User: The target is Fels-1 prophage protein: MSTELKEKLITLLEEQFLTAADMQNFEAVLTAKIREQGWFLQKNFTVIGLSDGRNGRVDYMVTTRTGEKCAIEADNRSPRKRSLLKLSELPAGVSGFVLLKDGKQPLRYCVNGVDVIRATQFRC

The starting nanobody, numbered sequentially like the target, is: QVQLQESGGGLVQAGGSLRLSCAASGGTFSINNMAWFRQAPGKAREFAAGINTRTGTTDYEDSVKGRFTISRDNAKNTMYLQMNSLKPEDTAVYYCAALVNNPDISLSTMPLWFYWGKGTQVTVSS

Predicted structure:
């Protein structure tokens, strides 16, 4: 199930953004972590047929070698309304969540059925 | 919701021909990457033919090369698979797949395809 991929991704990302330097190189760090799992990462992935009549682009689409898919919208301090729309209207079997890049505390909550997380940042 | 609809499948004698069609519906959009995959009984779904409709680049699985031709009709936003010299081993459910407005990808990499049709049965009798 695609929910299983989503939970693996959330766990992975909560463990991997440990320094301010990691956040400054967010896309490179994300890409490396996904590739270490043997998964594919596609950027600016187009989804169509949204309820507002417009095409959408999700920031990242993660795909396993067996075809499981999870979309990630990377927002700053809070989930954007557009991110929530796109993630809530993914095709059946495709999961998604919002990753918050900004803030100090680990956080996980749900808005309109969409998980929102903030990875923990630690300094050595 | 985007839907891909295959048509043109059926029963045909070995040596015969079929033409499969795939039409996209469910909104206003253009499809830039399309492919046919097939799944024989008891086997994994495998790539048969693909086309990047923006560049015209095509690719074929070795066992169908020279017998199958993938094409598109720009006016109808429809992809076709002309299958000639059909063999019993071509018997399978044929699936249309699509990626919309994305960069070129390896056409044979099945896990990366995002939109899928429900499939159409092709049966080739001896």
């Amino acid at each position: 199930m695609s929910t299983e991929l989503k939970e693996k991704l959330i766990t992975l990302l909560e463990e991997q953004f440990l320094t301010a330097a990691d956040m400054q190189n967010f896309e490179a760090v994300l890409t490396a972590k996904i590739r270490e799992q043997g998964w594919f990462l596609q950027k600016n992935f187009t989804v169509i047929g949204l309820s507002d009549g417009r095409n959408g682009r999700v920031d990242y689409m993660v795909t396993t070698r067996t075809g499981e898919k999870c979309a990630i919208e990377a927002d700053n301090r809070s989930p954007r309304k557009r991110s929530l729309l796109k993630l809530s209207e993914l095709p059946a079997g495709v999961s998604g969540f919002v990753l918050l890049k900004d803030g100090k505390q680990p956080l996980r909550y749900c808005v309109n059925g969409v998980d929102v997380i903030r990875a923990t940042q630690f300094r050595c | 919701q985007v839907q891909l609809q295959e048509s043109g499948g059926g029963l045909v004698q070995a040596g015969g021909s079929l033409r499969l069609s795939c039409a996209a519906s469910g909104g206003t959009f253009s499809i830039n990457n399309m492919a046919w995959f097939r799944q024989a009984p008891g086997k994994a779904r495998e790539f048969a033919a693909g086309i990047n409709t923006r560049t015209g680049t095509t690719d074929y699985e070795d066992s169908v090369k020279g017998r199958f031709t993938i094409s598109r009709d720009n006016a109808k936003n429809t992809m076709y698979l002309q299958m000639n010299s059909l063999k019993p081993e071509d018997t399978a459910v044929y699936y249309c797949a699509a990626l919309v407005n994305n960069p070129d990808i390896s056409l044979s990499t099945m896990p990366l395809w995002f939109y899928w049709g429900k499939g159409t049965q092709v049966t080739v009798s001896s």

Reply: All structures and binding changes here are computed predictions, and none is confirmed by measurement.

User: Does V100Q+F114Y reduce how well the binder holds onto the target?

Reply: Yes, the predicted hold is greatly reduced, and the starting design remains the current lead. In the binder's CDR3, V100 rests on target I48, while F114 nestles among target F45, V47, M61, K69, P91 and V94. Both mutations bring polar groups to largely greasy surfaces, which may be costly, but the candidate has no reliable pose to show this.

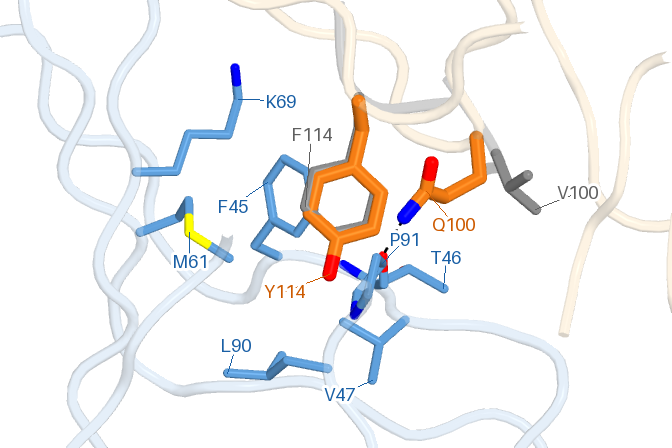
F114Y and V100Q near target F45, V47, M61 and P91, with old side chains gray, new ones orange and target residues blue. Here and below, any dashes link polar atoms that lie close in one sampled model; some don't hold up in repeat predictions, and the text doesn't count them.

User: Determine whether L99V+L112G+Y115F retains, exceeds or falls short of the current lead's binding.

Reply: It is predicted to fall far short and is dropped, with no dependable pose. In the current lead, these CDR3 residues lie against target F45, F40 and I48, respectively, and Y115 also hydrogen-bonds to the I48 backbone. Removing the leucine side chain at 112 or the tyrosine hydroxyl could each explain the loss.

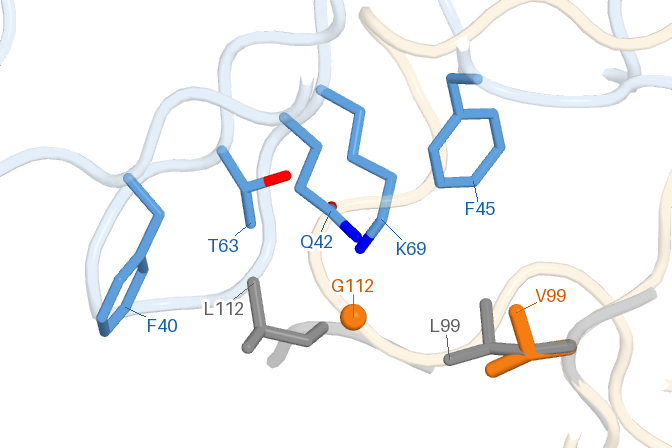
L112G and L99V overlaid on the earlier pose, near target F40, F45 and T63.

User: How does L99E+F114Y+Y115D fare against the target?

Reply: It fares far worse in the prediction, so the current lead stands. No convincing pose emerges. Acids replace the binder side chains that cover target F45 and I48, and burying charge against such nonpolar residues is usually unfavorable. The added hydroxyl at 114 may contribute too.

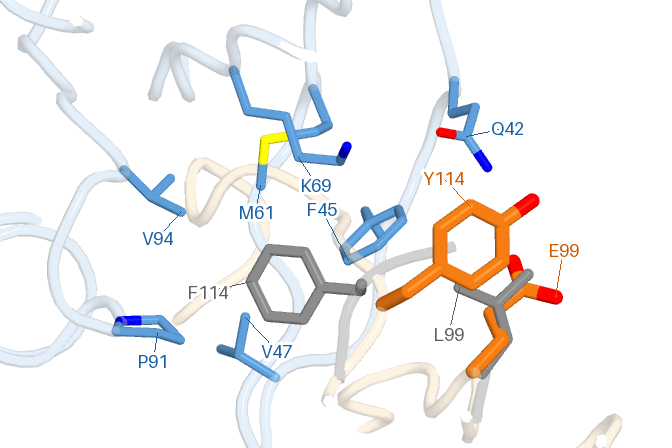
F114Y and L99E overlaid on the earlier pose, near target F45, V47 and K69.

User: Does F114L+Y115F weaken the hold?

Reply: Yes, the modelled hold is much weaker, and the pair is discarded. Although the pose is unresolved, the chemistry suggests that hydrophobicity alone is insufficient. Leucine cannot reproduce the flat ring of binder F114, and phenylalanine lacks the hydroxyl that Y115 may use to reach the target's I48 backbone.

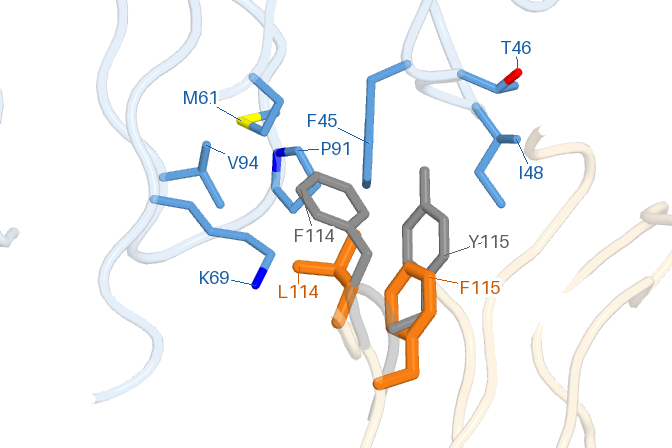
F114L and Y115F near target F45, I48, P91 and V94.

User: Does R54G+I105L+P111A+L112R match, beat or trail the current lead?

Reply: It trails in predicted binding and is not kept. Binder A111 preserves the backbone hydrogen bond to target K69 but packs on F40 instead of R65. Binder R112 gives up leucine's contact with F40, which L105 now reaches, and CDR2 position 54 stays off the target. Binder V100 and N101 gain contacts around target F45 and T46, apparently too little to compensate.

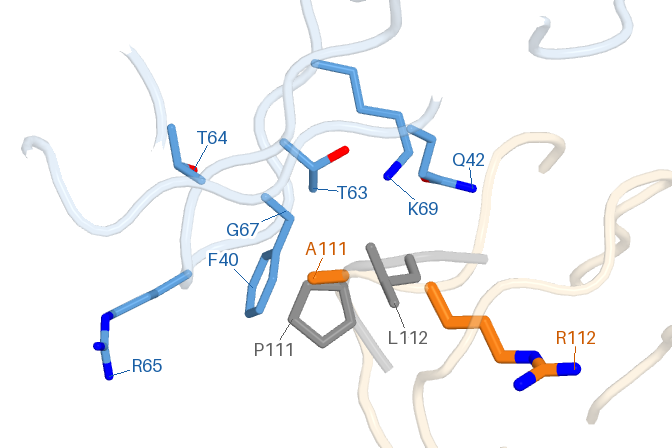
P111A and L112R near target F40, R65 and K69.

User: Describe briefly how N101S+W113Y fares.

Reply: It is expected to fare far worse and is set aside, without a trustworthy pose. In the current lead, binder N101 only grazes target T46 and N55, and W113 bonds to target K69 through its backbone, which tyrosine could also do. These contacts do not explain so large a loss.

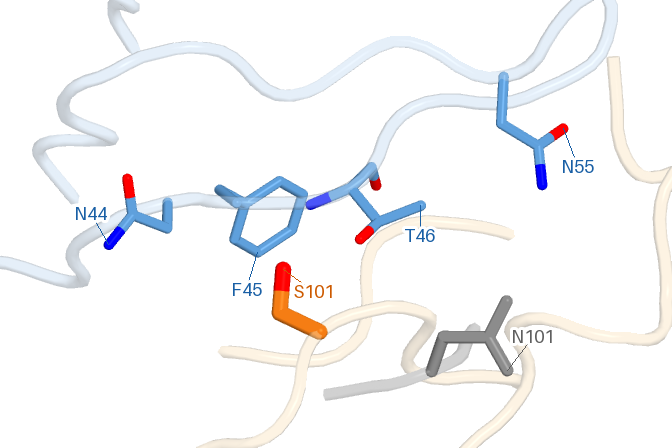
N101S overlaid on the earlier pose, near target N44, T46 and N55.

User: Does T58I+L99V+I105L+S106P loosen the binder's grip?

Reply: No, the predicted grip becomes much firmer, and this candidate becomes the current lead. Binder V99 still packs on target F45, L105 brushes target Q42, and positions 58 in CDR2 and 106 in CDR3 make no lasting contact. Elsewhere, binder V100 gains packing on target T46, and N102 a hydrogen bond to Q42. Proline and branched valine may settle the loop into a better shape, though no mutation can be credited alone.

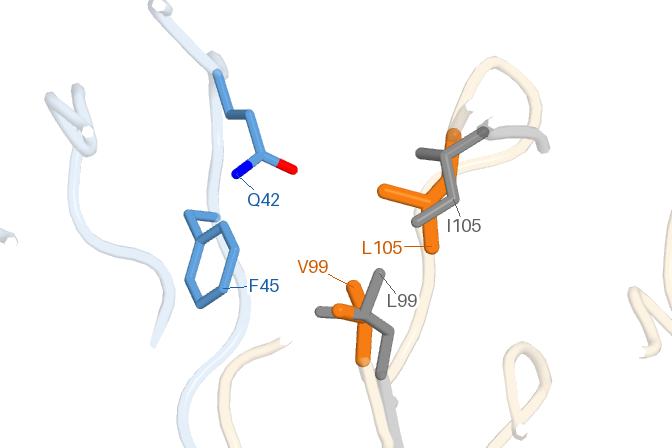
L99V and I105L near target F45 and Q42.

User: Does R54S+P103D retain, exceed or fall short of that binding?

Reply: It falls short in the prediction and is not carried forward. Binder position 54 remains out of contact. In CDR3, D103 makes a hydrogen bond to target Q42 that proline did not, and P111 and Y115 gain packing on target F40 and P91. However, binder N102 loses its bond to Q42, and W113 its backbone bond to K69, so the new bond looks like an exchange.

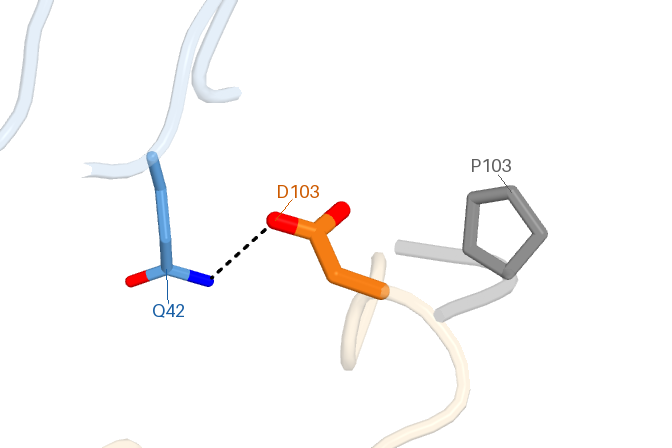
P103D beside target Q42.

User: How does I31F+L105I compare with the current lead?

Reply: Its computed binding is worse, so the current lead stays. The larger F31 in CDR1 reaches target I48, while I105 loses leucine's light touch on Q42. The bonds from binder N102 to Q42 and W113 to K69 disappear again, and may outweigh the added packing.

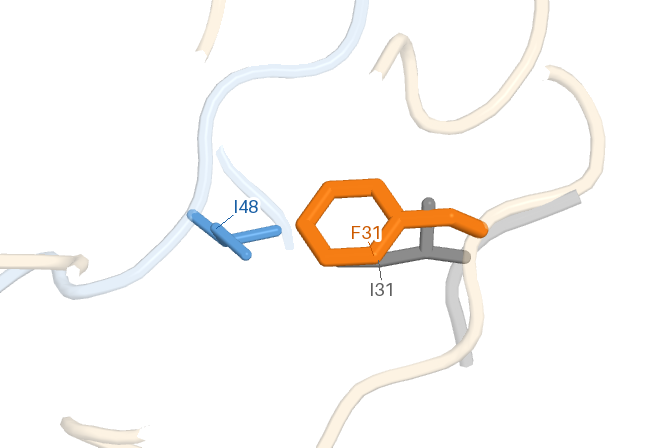
I31F beside target I48.

User: Does F29Y+P111I+L112P+F114L reduce the hold?

Reply: Yes, the predicted hold drops sharply, and the candidate is rejected with no credible pose. All these positions make contact in the current lead: binder F29 with target I48, P111 with R65 and K69, L112 with F40, Q42 and T63, and F114 with the pocket around F45. Reshaping them together plausibly spoils the fit.

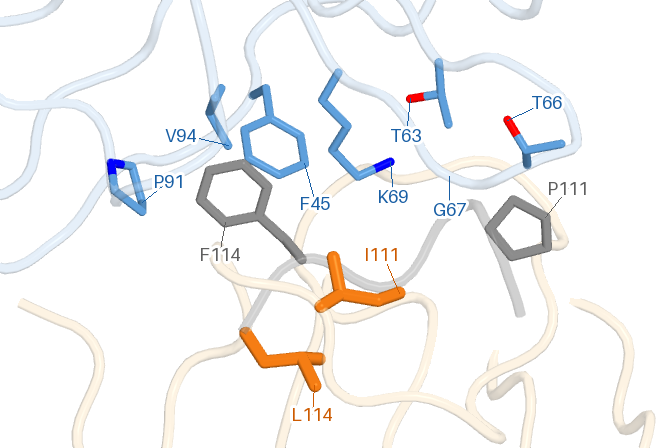
F114L and P111I near target F45, T63, K69 and V94.

User: Determine whether N102L+P103D+M110F keeps, surpasses or lags the current lead's binding.

Reply: It is predicted to surpass it and takes over as the current lead. Binder L102 surrenders asparagine's hydrogen bond and, like D103, merely skims target Q42, while F110 skims target T66. The gains lie nearby: binder N101 bonds to Q42 through its backbone and packs on F45, and L105 packs on F40. The benefit therefore seems indirect, perhaps from a repositioned CDR3.

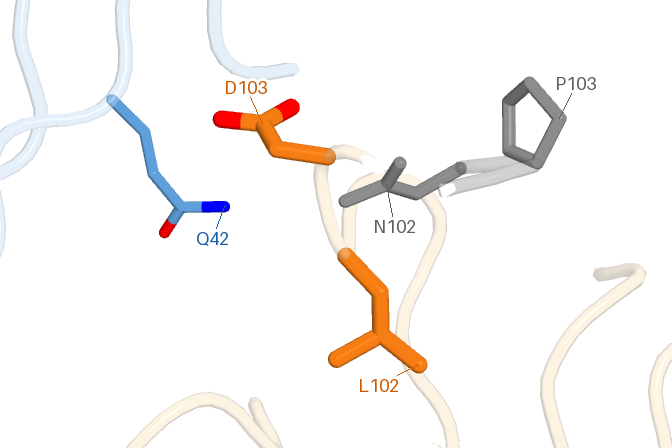
N102L and P103D near target Q42, with the old binder overlaid on the new pose.

User: How does G26I+L102G fare?

Reply: It fares better in the prediction and is the new current lead. In CDR1, glycine hardly touches target G49, whereas I26 lays a nonpolar side chain on I48. Binder G102 makes no steady contact, but its flexibility may help N101 trade its Q42 bond for bonds to target T46 and the N44 backbone. Binder V100 gains packing on I48 as I31 loses it, and Q1 loses a backbone bond to G49.

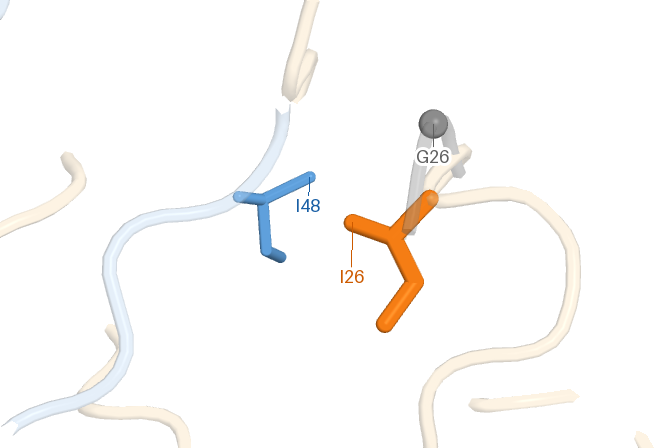
G26I beside target I48, with the old binder overlaid on the new pose.

User: Is the hold reduced by F29Y+L112K+Y115E?

Reply: Yes, the modelled hold is far weaker, and the mutations are dropped. No pose is reliable. In the current lead, binder F29 covers target T46 and I48, L112 covers F40 and T63, and Y115 packs and hydrogen-bonds at I48. Charges at 112 and 115 probably suit these uncharged surfaces poorly.

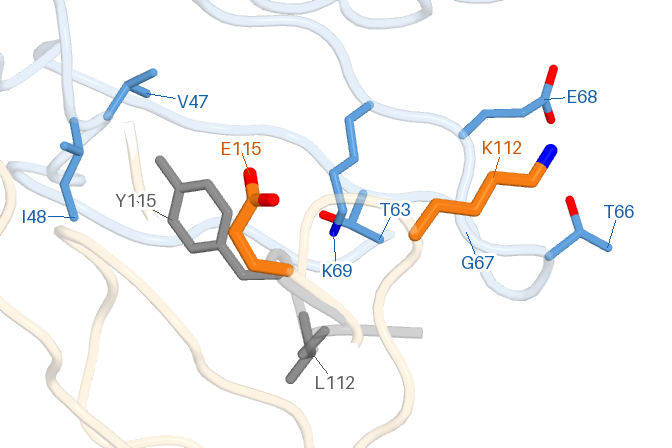
L112K and Y115E overlaid on the earlier pose, near target I48, T63 and K69.

User: Does F29Y+V99W+N101F+T109L retain, exceed or fall short of the current lead's binding?

Reply: It falls far short by prediction and is not adopted. Binder Y29 leaves target T46 and I48 for G49, N55 and a bond to the G53 backbone. Binder F101 cannot make asparagine's side-chain hydrogen bonds and only brushes T46. Binder W99 spreads from F45 onto T46, and L109 keeps threonine's contact with F40. Binder Q1, W113 and F114 gain contacts too, but these seem not to replace what positions 29 and 101 lose.

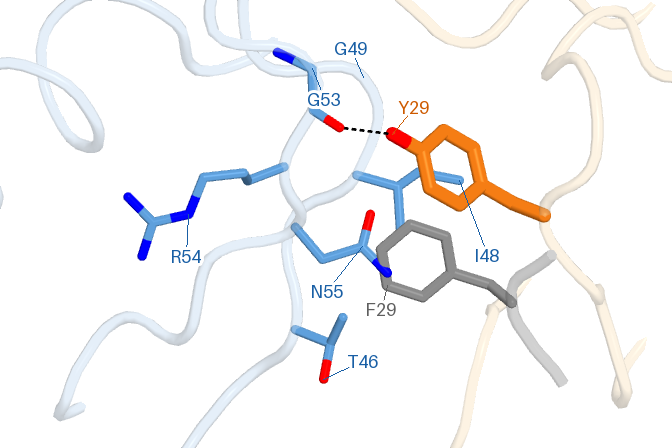
F29Y near target T46, I48, G49, G53 and N55.

User: How does V99I+P111E fare against the target?

Reply: It is expected to fare far worse, leaving the current lead in place. Binder I99 still meets target F45, and E111 keeps the R65 packing and K69 backbone bond while adding G67, though no salt bridge appears. Farther away, binder I26 leaves I48 and N101 loses its bonds to T46. Extra bulk at 99 or losing proline's rigidity may shift the binder.

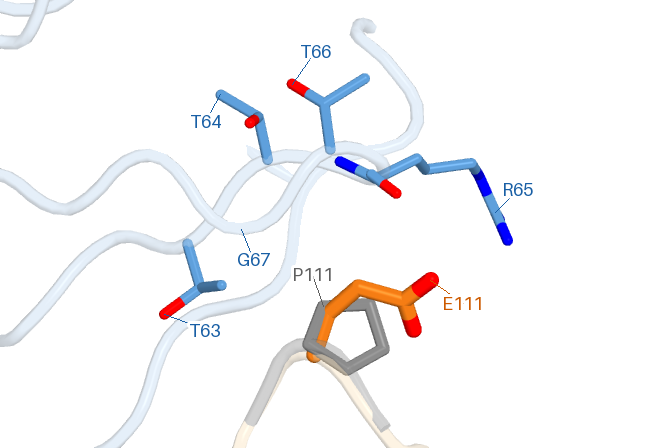
P111E near target R65, T66 and G67.

User: Does I26G+V99L+V100A+F110E lessen the hold?

Reply: Yes, the predicted hold is reduced, and the candidate is not kept. Binder G26 loses target I48, although I31 picks it up, and F29 loses T46. Binder L99 still meets F45, the smaller A100 still meets T46 and I48, and position 110 stays out of contact. Thinner nonpolar cover around I48 is a plausible cause.

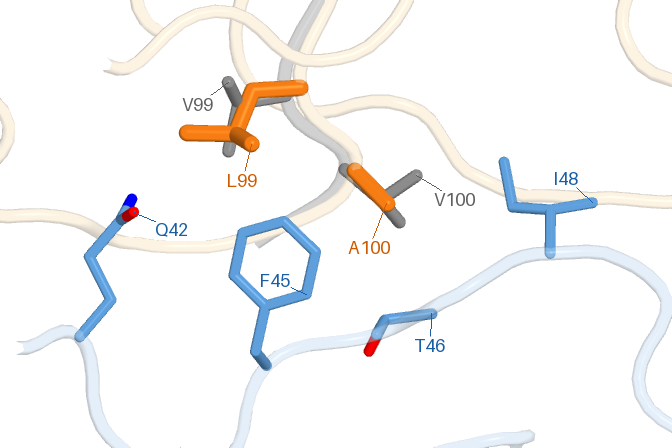
V100A and V99L near target F45, T46 and I48.

User: Does V99P+L112V+F114W equal, exceed or fall below the current lead?

Reply: Its computed binding falls far below, with no settled pose, so it is discarded. Proline may distort the binder's backbone beside target F45, valine has less reach than L112 toward F40 and T63, and tryptophan may overfill the space F114 occupies. Their effects cannot be separated.

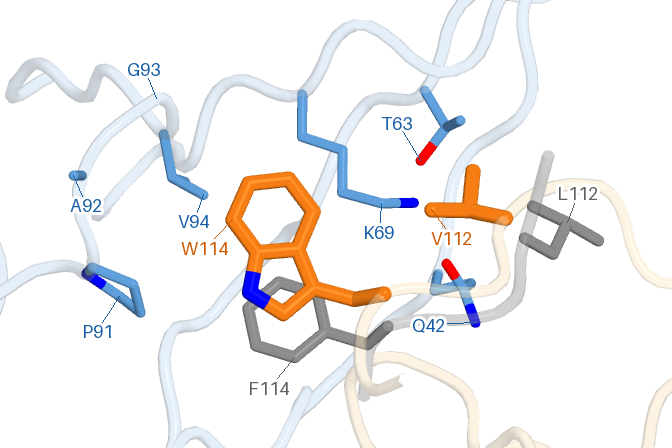
F114W and L112V overlaid on the earlier pose, near target T63, K69, P91 and V94.

User: Which design is best overall?

Reply: The G26I+L102G candidate, which has a confidently modelled interface and is predicted to bind far better than the start. Relative to the start it carries G26I+T58I+L99V+N102G+P103D+I105L+S106P+M110F.

Its sequence is: QVQLQESGGGLVQAGGSLRLSCAASIGTFSINNMAWFRQAPGKAREFAAGINTRTGTIDYEDSVKGRFTISRDNAKNTMYLQMNSLKPEDTAVYYCAAVVNGDDLPLSTFPLWFYWGKGTQVTVSS

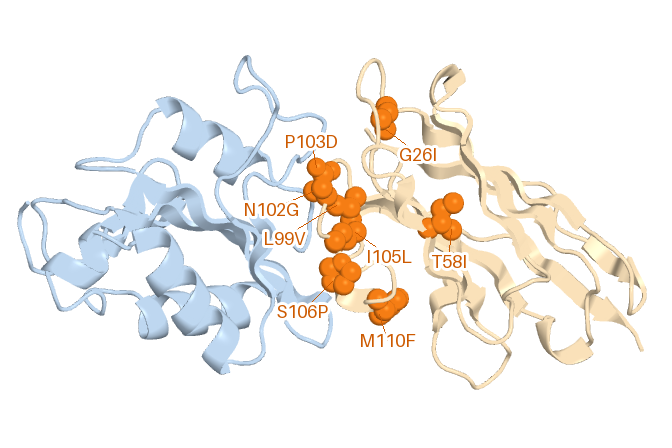
The final complex, with the target pale blue, the binder pale orange and side chains that differ from the start as orange spheres.

User: What does this target want from a binder?

Reply: The predictions favor nonpolar cover for target I48, supplied by binder V2, I26, F29, V100 and Y115, with Y115 also bonding to its backbone. They favor phenylalanine at binder 114, among target F45, V47, K69, P91 and V94, and compact valine at 99 against F45. Binder T109 and L112 cover target F40, and P111 packs on R65 while its backbone bonds to K69. At binder 101, they favor asparagine for hydrogen bonds to target N44 and T46.

They disfavor charges at binder 99, 111, 112 and 115, tyrosine at 29, and any tested replacement of L112, F114 or Y115, although mutations always come in groups, so individual blame is uncertain. The predicted gains come from keeping those anchors while adding cover on target I48 and adjusting the CDR3 residues that lie between the contact points.